Student: The target is a DUF4435 domain-containing protein from Acinetobacter: MLYSYNISFQKFAENSLIQRDYIKARDIQLLISGGSDNLKHWVNYKLIETLQKPWAVFFDSDNDGQNCDKYQKNIETQKRYSHVVFHLTKKRECENYLHKNVISRITNGEVVFSPNDYADQKVLLHTELIKYIAVKKTNLIEKLWHTTTCEEIIESCTDVDGNNEFLEFINRIETHFSLHEDSKKTA
The starting minibinder is: SKAEREDELIESINDLINELNDIIDELQAKGFSDEETLEAAEKTMKKKAKKLKEELSKFPVSLIHFMPN

Tutor: All structures and binding effects here are computed, and only experiments could confirm them.

Student: What do I10M and L63F do in the first round?

Tutor: They bring a large predicted gain and define the new parent sequence. In the binder's first helix, I10 touches target R26, whereas M10 lies against Q29 and L31, perhaps because flexible methionine fits that strand better. On the binder's strand, F63 keeps leucine's backbone bonds to target P54 and A56, trading side-chain contact with L51 for Q29. Neither mutation can be credited separately.

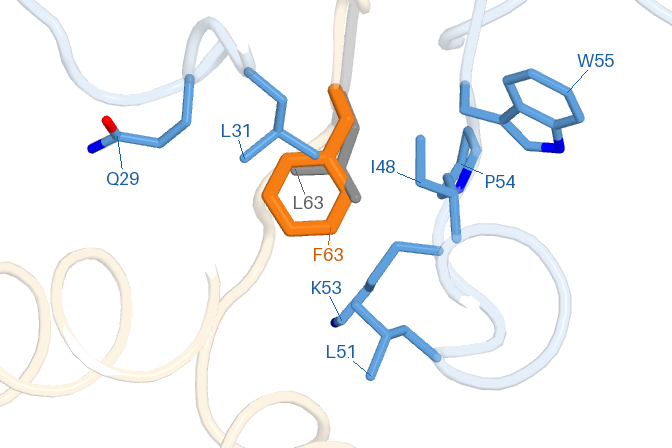
L63F near target Q29, L31 and W55, with the old side chain gray, the new one orange and target residues blue. In every panel, a dashed line is a polar contact in that particular model; a bond that most other predictions lack is treated as absent in the text.

Student: What about D25E with N69Q?

Tutor: The pair is predicted to be neutral, so the parent sequence stays. In the first helix, E25 preserves the salt bridge to target K40. At the binder's tip, Q69 loses asparagine's hydrogen bonds to target D60 and D62, apparently at little net cost.

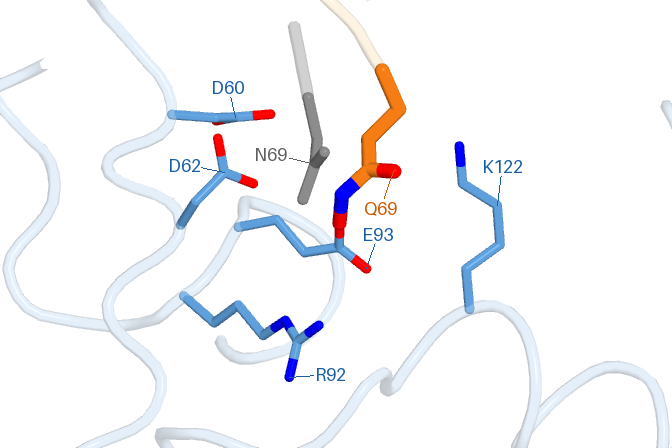
N69Q beside target D60, D62, E93 and K122.

Student: And M10L with K53L?

Tutor: Predicted affinity decreases sharply, and both are dropped. L10 still touches target Q29 but no longer reaches L31. In the second helix, L53 meets target L47, T50 and L51 but cannot make lysine's hydrogen bond to Q52. The binder also shifts, so its new hydrophobic contacts may come at the expense of the overall fit.

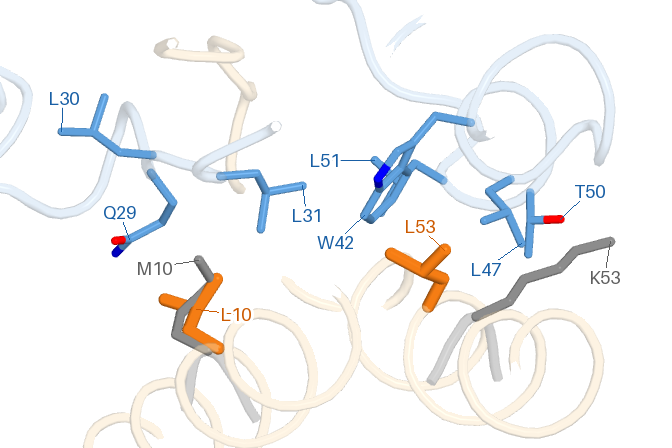
K53L and M10L near target Q29, L31, L47 and L51, with the old binder laid onto the new pose.

Student: How do E6S, N21Y and M45R fare?

Tutor: They rank far worse and are discarded. In the first helix, S6 forfeits the salt bridge to target R26, and Y21 loses asparagine's hydrogen bond to target N44 while making little contact of its own. In the second helix, R45 leaves target V43 but adds hydrogen bonds to T50 and the Y45 backbone. The lost polar contacts may outweigh these.

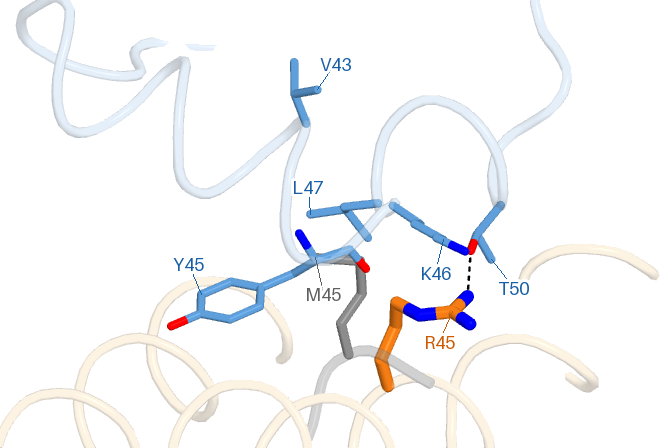
M45R among target V43, Y45, K46, L47 and T50.

Student: Suppose M45R comes with F63L instead?

Tutor: That is predicted to strengthen binding, and both enter the parent sequence. Like methionine, R45 rests against target K46 and L47, but its polar tip also hydrogen-bonds to T50. L63 gives up target Q29 and retains its backbone pairing. So phenylalanine is dispensable here, and the previous loss probably owes more to E6S or N21Y than to arginine.

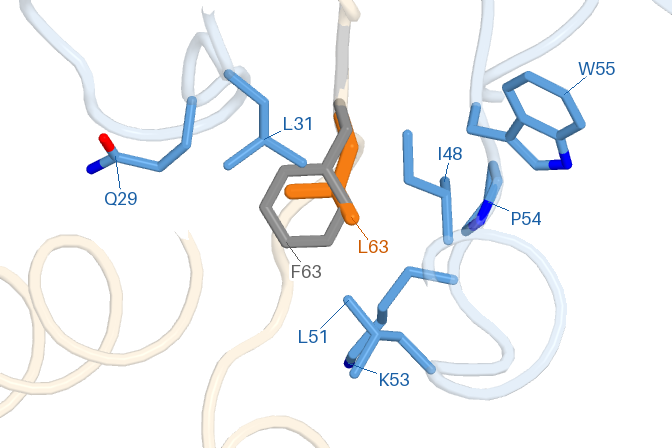
F63L near target Q29, L31, K53 and W55.

Student: What happens with R45D, L63Y and I64V?

Tutor: The result is a large predicted loss, and none is kept. Short, acidic D45 loses the bond to target T50 and only grazes L47. Y63 and V64 lose the backbone bonds to the target strands on either side, along with isoleucine's hydrophobic contacts with target I28, L30 and F169. Disrupted strand pairing is a likely cause, though which mutation triggers it is unclear.

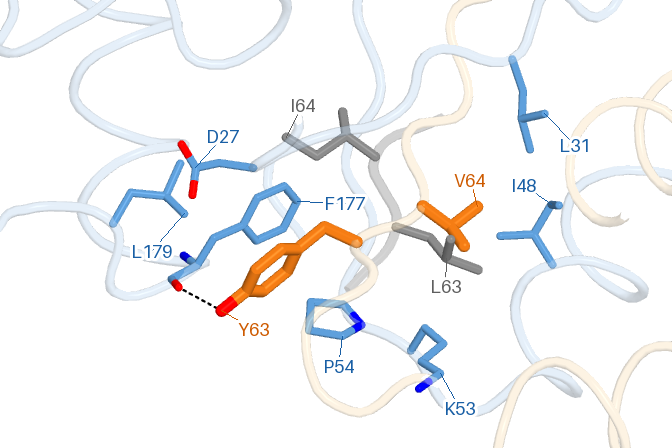
I64V and L63Y near target L31, P54 and F177, with the old binder laid onto the new pose.

Student: What about E6L, L16I and E42Q?

Tutor: They are predicted to be deleterious, leaving the parent sequence unchanged. L6 still touches target R26 and Q29, but offers neither a salt bridge nor a hydrogen bond. I16 keeps the first helix against target L47, while Q42 in the second moves from target W42 to V43. As with E6S, losing the charge opposite R26 may contribute.

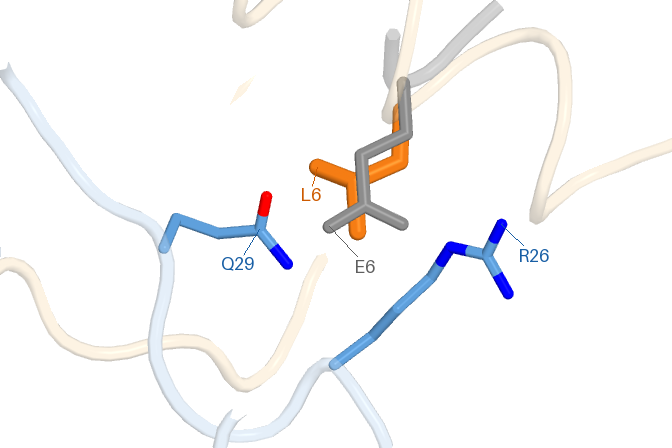
E6L beside target R26 and Q29.

Student: And L16K, L56Q and S57T?

Tutor: This variant ranks worse and is set aside. Charged K16 largely loses leucine's contact with target L47. Late in the second helix, Q56 hydrogen-bonds to the backbone of target L51 but releases K53. Position 57 contributes little as either residue. The leucines probably suit this hydrophobic patch better than polar replacements do.

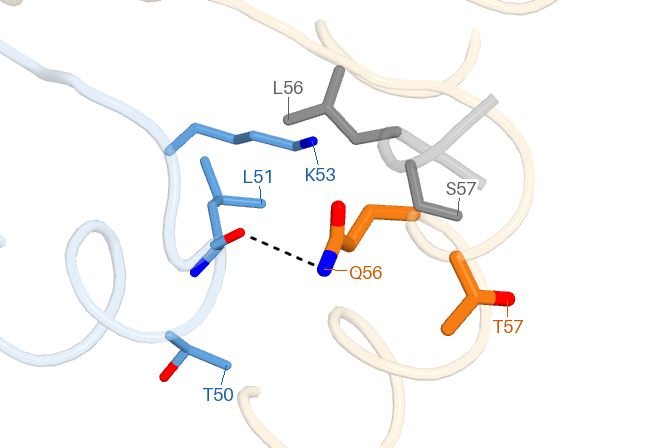
L56Q and S57T near target T50, L51 and K53.

Student: What do D25Y and S62Y do?

Tutor: They are predicted to weaken binding greatly, so neither stays. The binder cannot be placed reliably, leaving the new contacts unknown. In the parent sequence, D25 pairs with target K40, while S62 makes backbone bonds to target D27 and Q29 and sits against P54 and F177. Tyrosine removes the charge at the first site and may crowd the second.

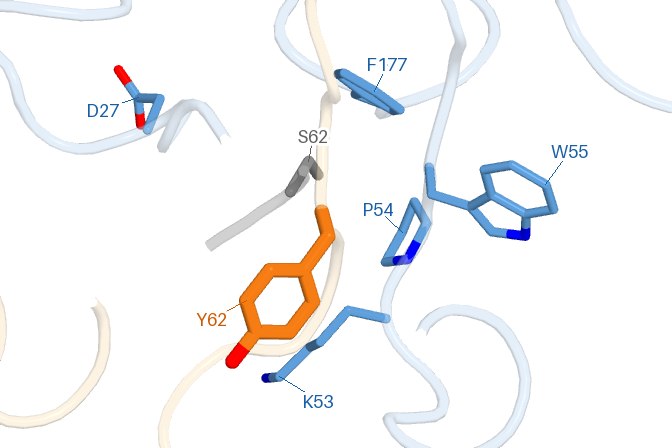
S62Y near target D27, P54 and F177, with the variant laid onto the earlier design's pose.

Student: How about L20I, S62W and M67N?

Tutor: Predicted affinity falls steeply, and all are rejected. No dependable bound arrangement emerges. In the parent sequence, L20 in the first helix touches target V43, and M67 on the strand touches target H41 and F59, which small, polar asparagine might cover poorly. A second aromatic at 62 again suggests crowding, without isolating it.

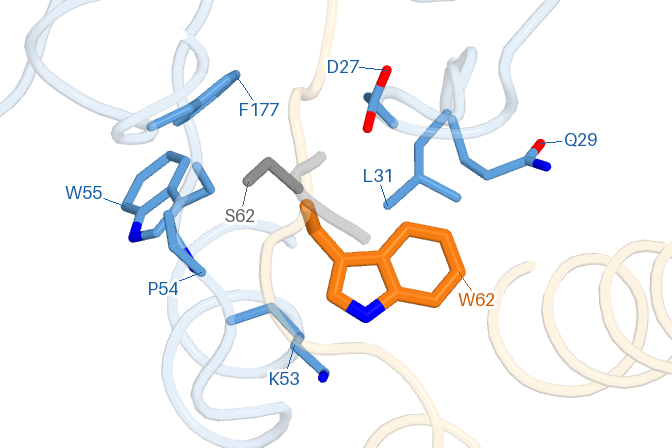
S62W near target Q29, P54, W55 and F177, with the variant laid onto the earlier design's pose.

Student: What comes of L16V, Q28E and A49R?

Tutor: A large predicted loss, so the parent sequence stands. The binder's placement is uncertain, and only the old contacts offer clues. Q28 in the first helix hydrogen-bonds to target D37, which could repel glutamate. A49 in the second lies against target T50, where arginine may lack room, and valine may fall short of target L47.

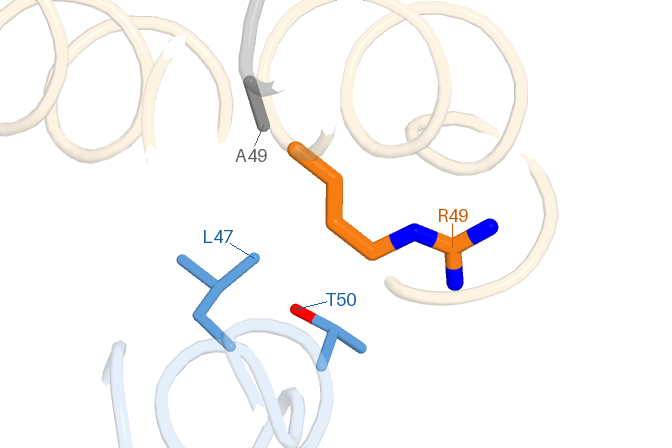
A49R beside target L47 and T50.

Student: And L38V, V61W and S62M?

Tutor: Together they are predicted to be deleterious and are not retained. In the second helix, V38 loses target W42 and scarcely reaches L39. Loop residue W61 adds target D27 and K53, while M62 keeps its backbone bonds and adds target I28, W55 and I173. Elsewhere, binder E6 loses its bond to target Q29, and binder I64 leaves target F177. Position 62 can evidently hold a flexible side chain, but extra contacts do not guarantee a better design.

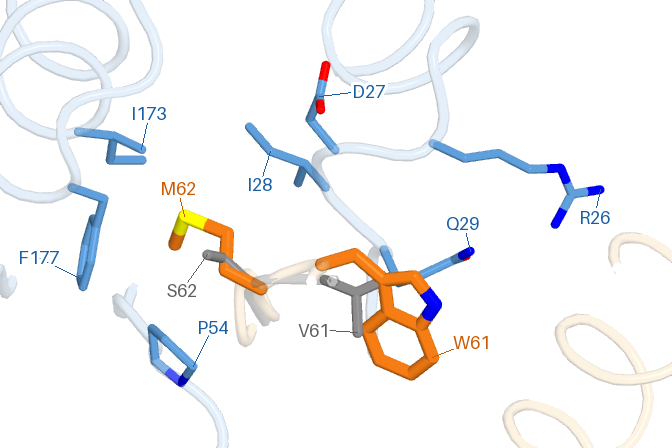
S62M and V61W near target D27, Q29, P54, I173 and F177.

Student: What about A3P, D25N and F59Y?

Tutor: Predicted affinity is essentially unchanged, and so is the parent sequence. Near the binder's start, either residue at 3 merely brushes target R26. N25 replaces the salt bridge to target K40 with a hydrogen bond, suggesting that charge is optional there. Loop residue Y59 keeps phenylalanine's backbone bond to target K53.

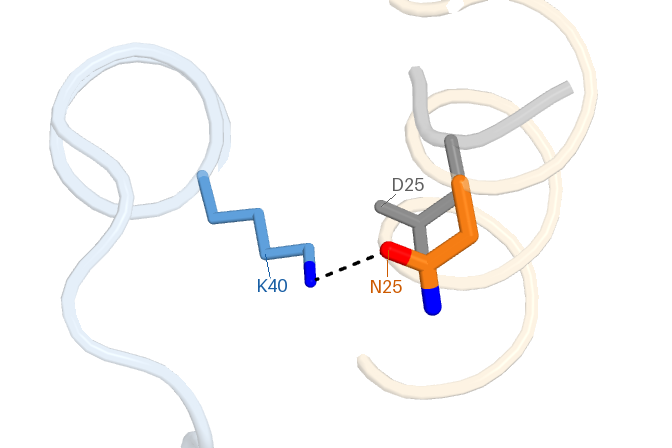
D25N beside target K40.

Student: How do T37V, P60N and P68V fare?

Tutor: They are predicted to be beneficial, and all join the parent sequence. In the second helix, V37 keeps threonine's contact with target L39 using a wholly nonpolar side chain. Loop position 60 stays peripheral. V68 leaves target M1, retains I32 and gains backbone pairing with S33. Proline has no amide hydrogen to donate, so replacing it plausibly extends the sheet, although the mutations are not separated.

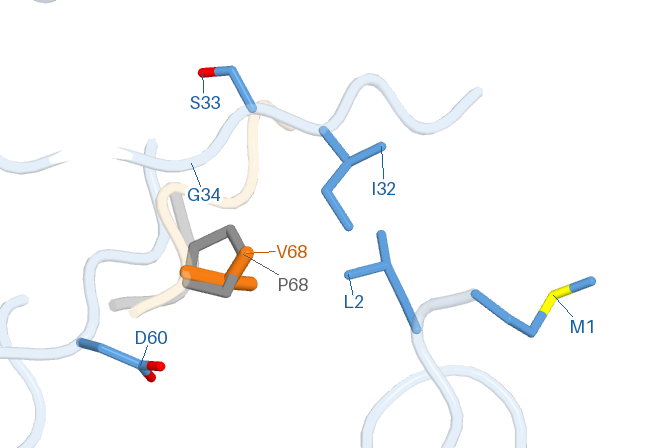
P68V near target M1, I32 and S33.

Student: And I17N, L20F and N60Y?

Tutor: They rank far worse and are dropped. In the first helix, polar N17 abandons target L31 for N44, while bulkier F20 keeps leucine's contacts with target V43 and L47. Y60 reaches A187 at the target's tail, and binder L63 loses target W55. Weaker hydrophobic contact around L31 and W55 is one possible explanation.

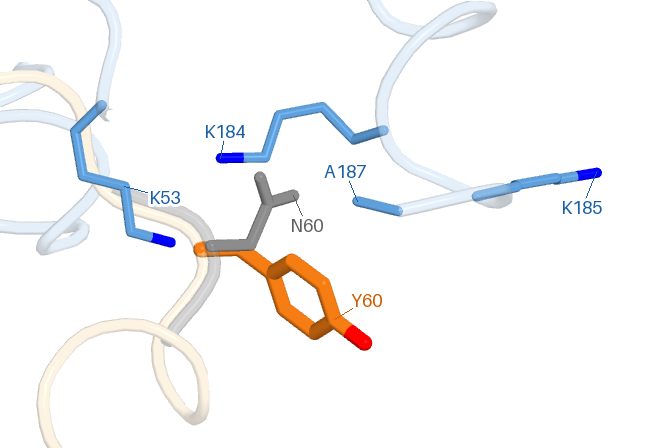
N60Y near target K53, K185 and A187.

Student: Which design is best overall?

Tutor: The one carrying I10M, M45R, T37V, P60N and P68V. It has a confidently modelled interface and a large predicted gain over the start.

Its sequence is: SKAEREDELMESINDLINELNDIIDELQAKGFSDEEVLEAAEKTRKKKAKKLKEELSKFNVSLIHFMVN

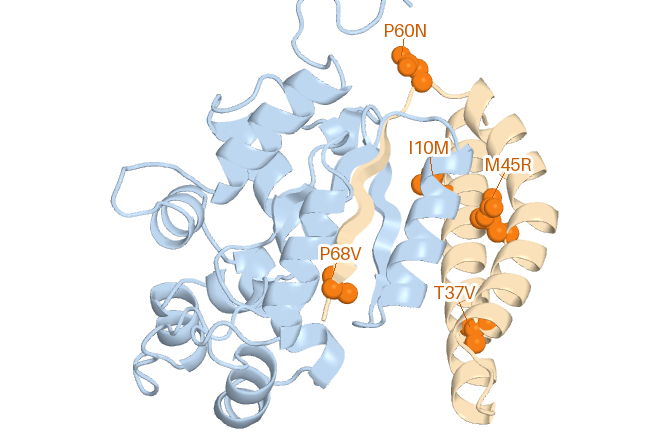
The final complex, with the target pale blue, the binder pale orange and side chains that differ from the start as orange spheres.

Student: So what does this target want from a binder?

Tutor: The predictions favor a binder strand, positions 62 to 68, paired with target D27 to S33 on one side and P54 to D60 on the other. They favor small serine at 62, hydrophobic L63, I64, F66 and M67, H65 bonding to target S33, and valine rather than proline at 68.

On the helices, they favor M10 and I17 against target L31, leucines at 16 and 20 against L47, L38 against L39 and W42, and L56 against L51. Around these, binder E6 pairs with target R26, Q28 with D37, R45 with T50 and K53 with Q52. Positions 3, 25, 59 and 69 appear more tolerant.

Since mutations come in groups, the cautions are inferences: avoid aromatics at 62, disrupted strand pairing, shortened or polar replacements for the hydrophobic anchors, loss of the acid at 6, and an acid facing target D37.